# Side-chain edits in a minibinder against ArsC1

The target is the arsenate-mycothiol transferase ArsC1.

Target sequence: MTEGRPTVLFLCTHNAGRSQMALGFFTHMAGHRAVAWSGGSEPGHEINPVAVQVMAERGIDITGEYPKPWTDEIVRSADVVVTMGCGDTCPYFPGKRYVNWDLTDPAGRPIEAVRPIRDEIEQRVRGLLAELNITR

Starting minibinder sequence: SRERRKERLLRRLQRIVDVVFLRLTFRVLREADDNDDVTDDDDDELYAMLRRSQNAMYRRVYAAVDAL

Every structure and binding outcome described here is computed by a model, and none is measured.

1. In which direction, if any, does binding move when we change the binder's Tyr62 to Asp? In neither, the prediction says, so the starting design remains the parent sequence. Tyr62, on the binder's second helix, rests against the target's Tyr66. Asp keeps that contact and adds a hydrogen bond to the same residue, which suggests that a small polar group can make up for the lost ring.

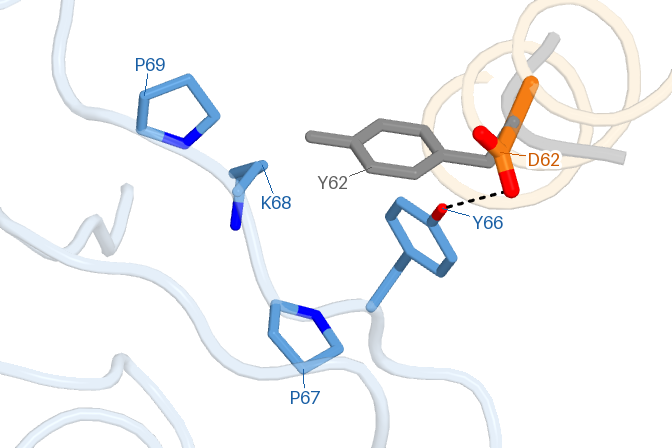
The binder's Tyr62 to Asp edit, with the old side chain in gray, the new one in orange, and target residues Tyr66, Pro67, Lys68 and Pro69 in blue. In every panel, a dashed line is a polar contact in that particular model; the text follows the consensus of the predictions, so the two can differ.

2. What is the effect on affinity of changing the binder's Leu22 to Gly and Asp44 to Glu together? Predicted affinity falls sharply, and neither edit is kept. Leu22, on the first helix, lies against the target's Trp37 and Ser77, while Asp44, on the second, hydrogen-bonds to the backbone of the target's His32. The mutant cannot be placed reliably on the target. Gly removes a hydrophobic side chain and tends to loosen a helix, and Glu pushes the carboxylate farther out, so either could be responsible.

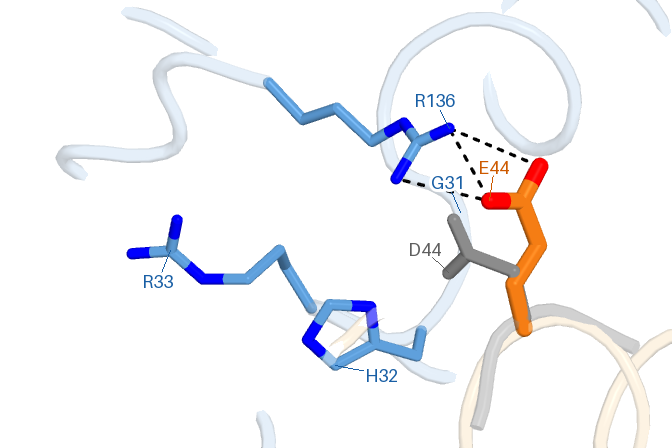
The binder's Asp44 to Glu edit, with target residues Gly31, His32, Arg33 and Arg136.

3. Might Tyr58 to Leu, together with Tyr62 to Asp, make this a weaker binder? It is predicted to be stronger, in fact, and this mutant becomes the parent sequence. Leu58 touches the target's Tyr66 and Lys68, as Tyr did, and Asp62 stays against Tyr66. The gains appear on the binder's first helix: Gln14 and Arg15 reach the target's Lys68 and Pro69 respectively, and Asp18 forms a salt bridge with that lysine. Since Asp62 alone changes little, Leu58 is the likely cause, perhaps because its smaller size lets both helices settle around this target loop.

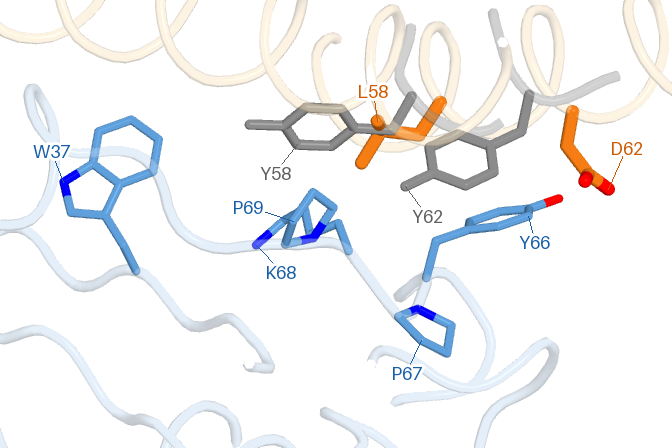
The binder's Tyr58 to Leu and Tyr62 to Asp edits, with target residues Trp37, Tyr66, Pro67, Lys68 and Pro69.

4. Could Arg11 to Gln give the binder a tighter hold on the target? No, the modelled hold is looser, and Arg stays. From the first helix, Arg11 hydrogen-bonds to the backbone of the target's Pro43 and lies along both Pro43 and Pro69. The shorter Gln only grazes Pro69, and the binder's Gln14, Arg15 and Val19 also lose contacts. Arginine's reach seems to steady this whole stretch of helix.

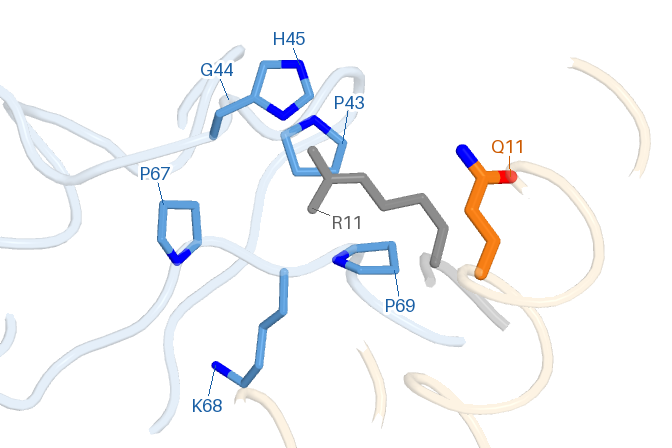
The binder's Arg11 to Gln edit, with target residues Pro43 through His45 and Pro67 through Pro69.

5. Which way does binding go if we change the binder's Gln14 to Leu? Predicted binding deteriorates, so the parent sequence stands. Gln14 hydrogen-bonds to the backbone of the target's Pro67 and touches Lys68 and Pro69, whereas Leu keeps only Pro69. The binder's Asp18 loses its salt bridge to Lys68, and its Arg15 leaves Pro69 while pairing with the target's Glu73. A branched, nonpolar side chain here appears to unsettle its neighbours.

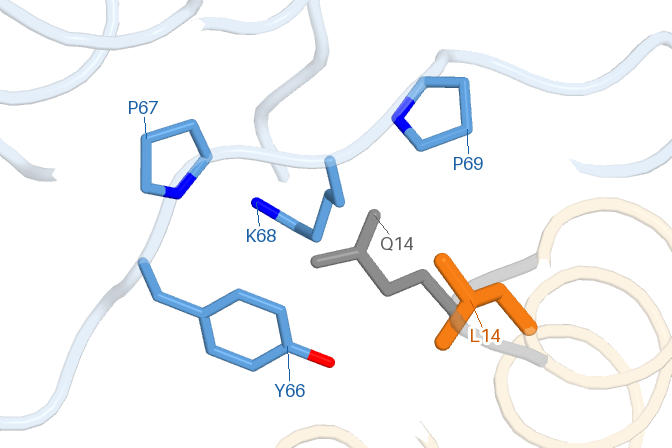
The binder's Gln14 to Leu edit, with target residues Tyr66, Pro67, Lys68 and Pro69.

6. How does Asp44 to Ala affect the binder's affinity? Computed affinity drops a long way, and the edit is discarded. In the parent sequence, Asp44 hydrogen-bonds to both the backbone and the side chain of the target's His32, which a methyl group cannot do. No dependable bound structure emerges for the mutant, so we can only infer that the carboxylate anchors this end of the second helix.

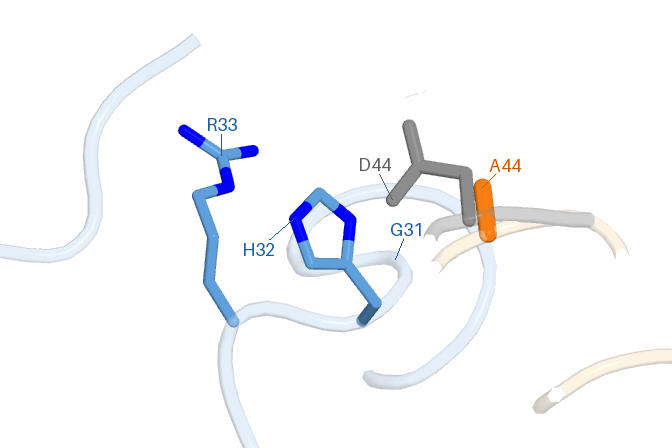
The binder's Asp44 to Ala edit, with target residues Gly31, His32 and Arg33.

7. Would you expect a weaker binder from the charge reversal next door, Asp43 to Lys? The prediction is a stronger one, and Lys43 joins the parent sequence. Both side chains rest on the target's His32, but Lys also brings a positive charge near the target's Arg5, which would ordinarily be unfavorable. The binder's Asp40 and Asp44 give up some contact with His32, while its distant Glu7 gains a hydrogen bond to the target's His45. These contacts do not readily explain the improvement.

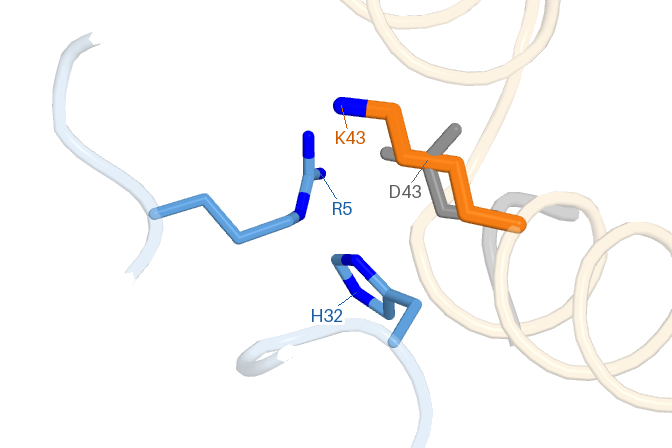
The binder's Asp43 to Lys edit, with target residues Arg5 and His32.

8. Could a larger ring, Phe21 to Trp, tighten the binder's hold? No, the predicted hold stays similar, and Phe is retained. At this first-helix position either ring only brushes the target's Trp37, so the extra surface seems to go unused. The bond from the binder's Glu7 to the target's His45 disappears at no evident cost.

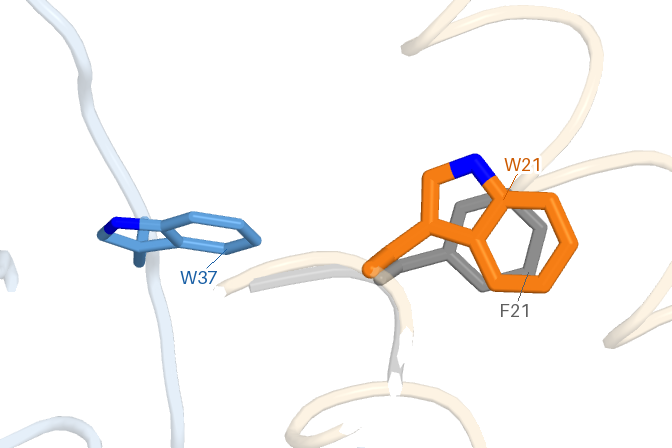
The binder's Phe21 to Trp edit, with target residue Trp37.

9. In which direction does Asp18 to Glu, on the binder's first helix, shift binding? Modelled binding improves, and the edit is carried forward. Asp18 touches the target's Lys68 and Ile74, and Glu keeps those while extending to Pro69 and Thr71. The charge is unchanged, so the added methylene probably helps by spreading the side chain along the loop. Elsewhere, the binder's Asp62 replaces Glu7 as a hydrogen-bond partner of the target's His45, and the binder's Gln14 slips off Lys68.

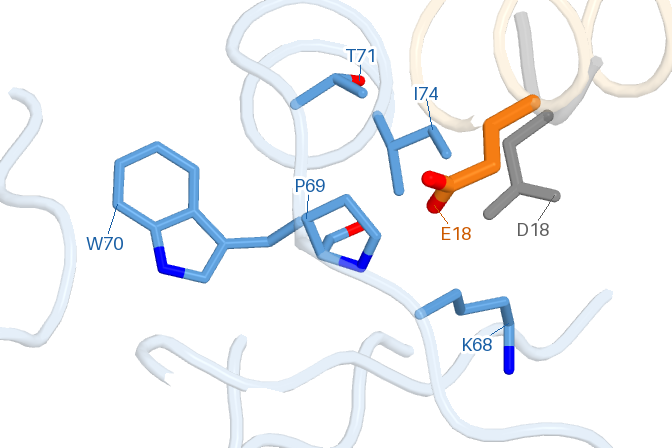
The binder's Asp18 to Glu edit, with target residues Lys68, Pro69, Trp70, Thr71 and Ile74.

10. What does Gln14 to Val do to the binder's affinity? Affinity is predicted to decrease, so Gln remains. Val touches the target's Pro69 just as Gln does, but the binder's Arg11 lets go of the target's Pro43, and the binder's Arg15 leaves Pro69. As with Leu, the cost seems to fall on the neighbours. Valine's poor fit to helical geometry may add to it.

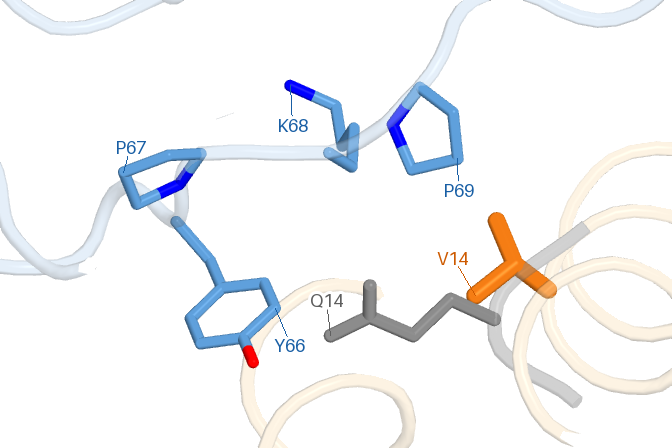
The binder's Gln14 to Val edit, with target residues Tyr66, Pro67, Lys68 and Pro69.

11. Can you tell whether Leu22 to Val makes this a weaker binder? It comes out about equivalent in the prediction, and the parent sequence is unchanged. Leu22 sits among the target's Trp37, Glu73, Ile74 and Ser77, and the shorter Val reaches all but Ser77. Apparently it retains enough hydrophobic contact with this patch, where a target strand and helix meet.

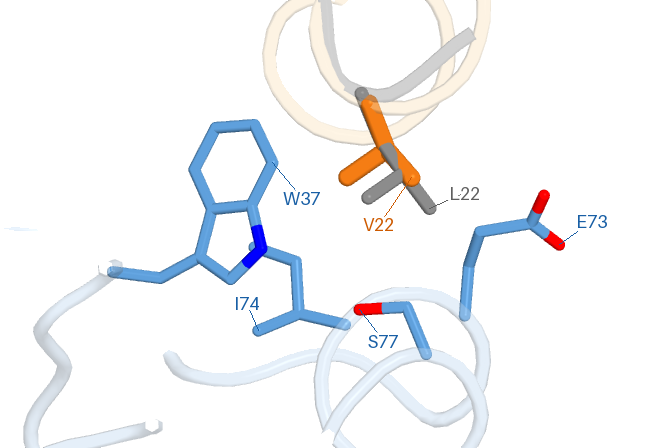
The binder's Leu22 to Val edit, with target residues Trp37, Glu73, Ile74 and Ser77.

12. Could Arg51 to Gln and Met57 to Glu, both on the second helix, give the binder a tighter hold? No, the computed hold is much the same, and neither is adopted here. Arg51 touches the target's Thr27 and forms a salt bridge with Glu65, while Gln merely skims the target's Ala36. Position 57 makes no lasting contact as Met or Glu. The salt bridge therefore looks dispensable, though the two edits could be offsetting each other.

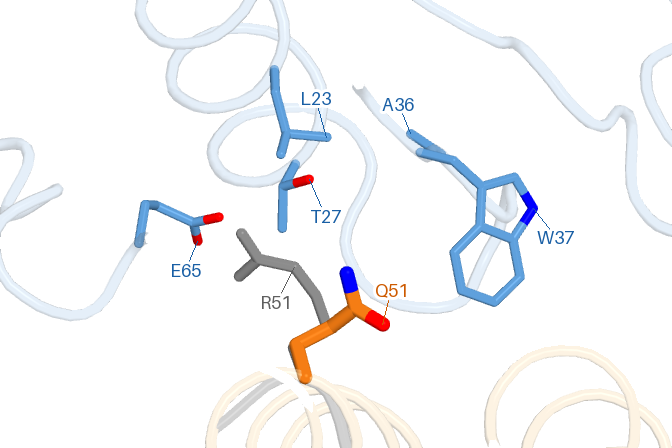
The binder's Arg51 to Gln edit, with target residues Leu23, Thr27, Ala36, Trp37 and Glu65.

13. Does binding move up or down when we trim the binder's Val19 to Ala? No clear shift is predicted, and Val stays. Val19 lies against the target's Thr71 and Glu73, whereas Ala scarcely reaches Glu73. Farther along the first helix, Leu22 loses the target's Ser77 and Phe26 picks up the target's Thr2. Position 19 seems to contribute little despite being at the interface.

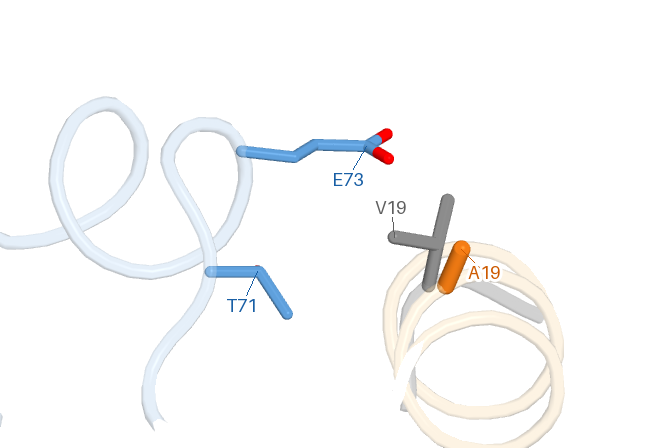
The binder's Val19 to Ala edit, with target residues Thr71 and Glu73.

14. How does affinity respond when the binder takes both Arg11 to Gln and Asp62 to Leu? Predicted affinity decreases, and both edits are dropped. Arg11 hydrogen-bonds to the target backbone at Pro43 and Gly44, and Asp62 to the target's His45 and Tyr66. Neither replacement stays in touch with the target. The binder's Gln14 gains contacts around the target's Lys68 and Pro69, but the binder's Arg15 and Glu18 lose some there. Since Gln11 is already unfavorable alone, we cannot say what Leu62 contributes.

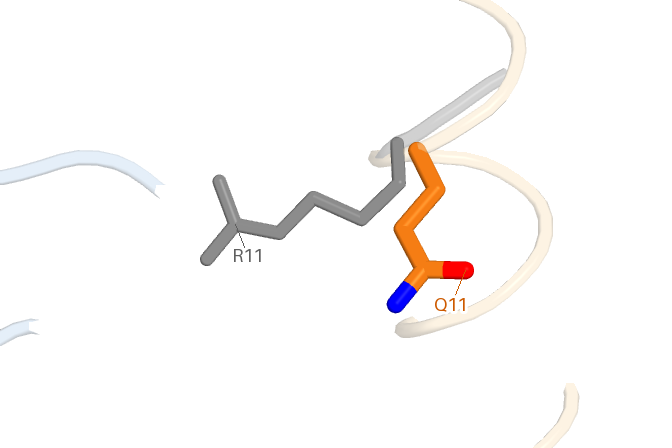
The binder's Arg11 to Gln edit, with the parent binder laid onto the mutant's pose and no target residues drawn.

15. Might the combination of Leu22 to Phe, Phe26 to Val and Arg51 to Gln weaken the binder? On the contrary, it is predicted to bind more strongly, and it becomes the parent sequence. Phe22 keeps the target's Trp37, Ile74 and Ser77, gives up Glu73, and extends to the strand residues Thr7 and Val35. Val26 hardly reaches Val35, where Phe26 rested, and may be making room for the new ring. Gln51 now hydrogen-bonds to the backbone of the target's Ala36 and joins the binder's Phe21 and Gln54 around Trp37. Fuller coverage of the strands plausibly explains the gain, but this mutant cannot divide the credit.

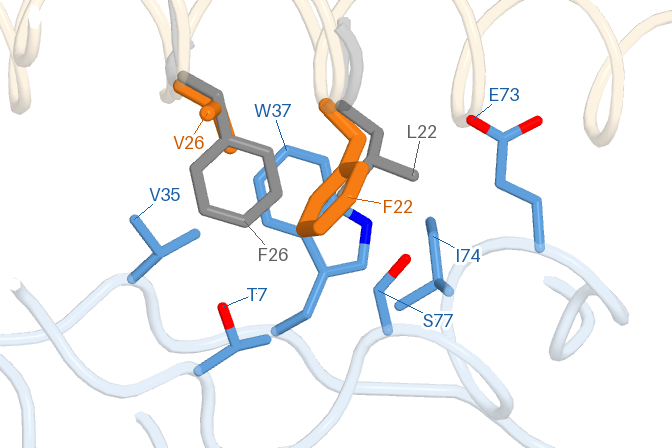
The binder's Leu22 to Phe and Phe26 to Val edits, with target residues Thr7, Val35, Trp37, Glu73, Ile74 and Ser77.

16. Could reversing just one of those edits, Phe22 to Leu, tighten the binder's hold? No, the hold is expected to loosen, and Phe is kept. Leu touches only the target's Trp37 and Ile74, leaving Thr7, Val35 and Ser77. The binder's Phe21 also comes off Trp37, and its Asp40 and Gln51 lose hydrogen bonds. This isolates a contribution from Phe22: with Val26 and Gln51 present, the broad ring seems to fill the patch better.

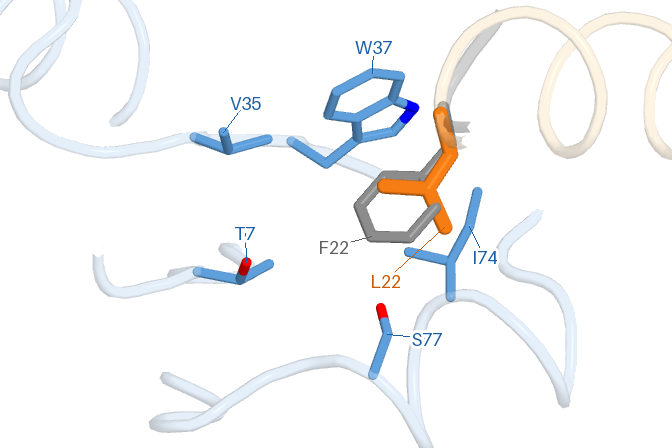
The binder's Phe22 to Leu edit, with target residues Thr7, Val35, Trp37, Ile74 and Ser77.

17. Which way does binding go when we lengthen the binder's Asn55 to Gln? Computed binding deteriorates, so Asn stays. From the second helix, both amides lie against the target's Gly64 and Glu65 and hydrogen-bond to Glu65, but only Asn also bonds to the backbone of Tyr66. The binder's Arg11 and Glu18 lose contact with the target's Pro69 as well. The extra methylene probably carries the amide past its backbone partner.

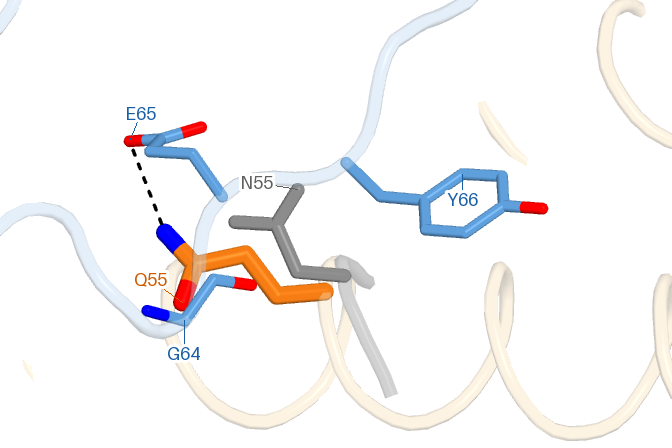
The binder's Asn55 to Gln edit, with target residues Gly64, Glu65 and Tyr66.

18. What is the effect on affinity of returning the binder's Leu58 to Tyr? Predicted affinity falls steeply, and Leu is retained. Either residue touches the target's Tyr66 and Lys68, so the local contacts do not explain the size of the drop. On the other helix, however, Arg11 loses its bond to the target's Gly44 backbone, and both Arg11 and Glu18 leave the target's Pro69. This fits the earlier inference that a bulky ring at 58 keeps the first helix from settling.

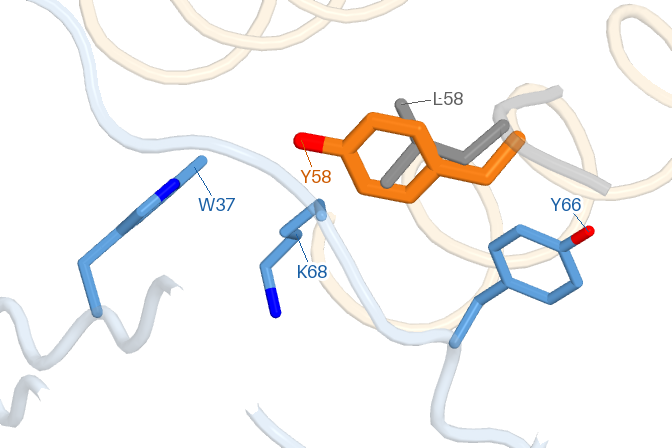
The binder's Leu58 to Tyr edit, with target residues Trp37, Tyr66 and Lys68.

The best design overall is mutant 15, predicted to bind far better than the start and with a confidently modelled interface. It carries Asp18 to Glu, Leu22 to Phe, Phe26 to Val, Asp43 to Lys, Arg51 to Gln, Tyr58 to Leu and Tyr62 to Asp.

Final sequence: SRERRKERLLRRLQRIVEVVFFRLTVRVLREADDNDDVTDDDKDELYAMLQRSQNAMLRRVDAAVDAL

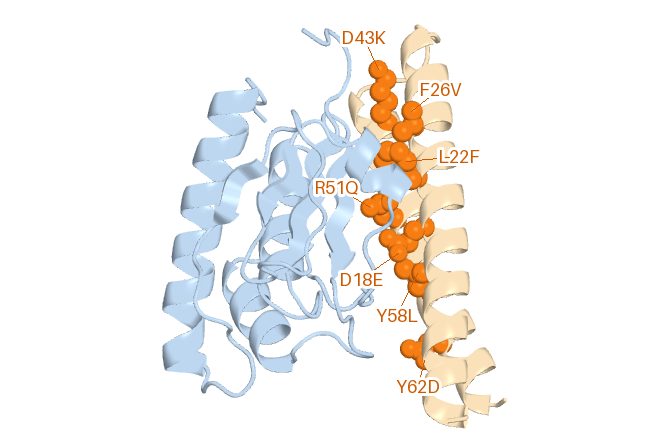
The whole final complex, with the target in pale blue, the binder in pale orange, and the side chains that differ from the start as orange spheres.

So what does ArsC1 want from a binder? On the first helix, the predictions favor long polar side chains facing the target's loops: Arg11 to reach the target backbone at Pro43 and Gly44, and Gln14 and Glu18 to lie along the target's Pro69. They also favor an aromatic ring at position 22, in the company of Val26 and Gln51, to cover the target's Val35, Trp37 and Ile74.

On the second helix, they favor short hydrogen-bonding side chains, with Asp44 at the target's His32 and Asn55 at its Glu65 and Tyr66, followed by a compact hydrophobic Leu at 58. Lys is preferred to Asp at 43, for reasons the contacts leave unclear. Binder positions 19, 21 and 62 each tolerate the single edit tried there.

The predictions argue against shortening Arg11, putting Leu or Val at 14, stripping the carboxylate from 44, lengthening Asn55, restoring Tyr at 58, or combining Gly22 with Glu44. Several of these edits keep much of their own contact while disturbing contacts elsewhere, so the favored side chain is one that fits its own site and also lets both helices stay seated.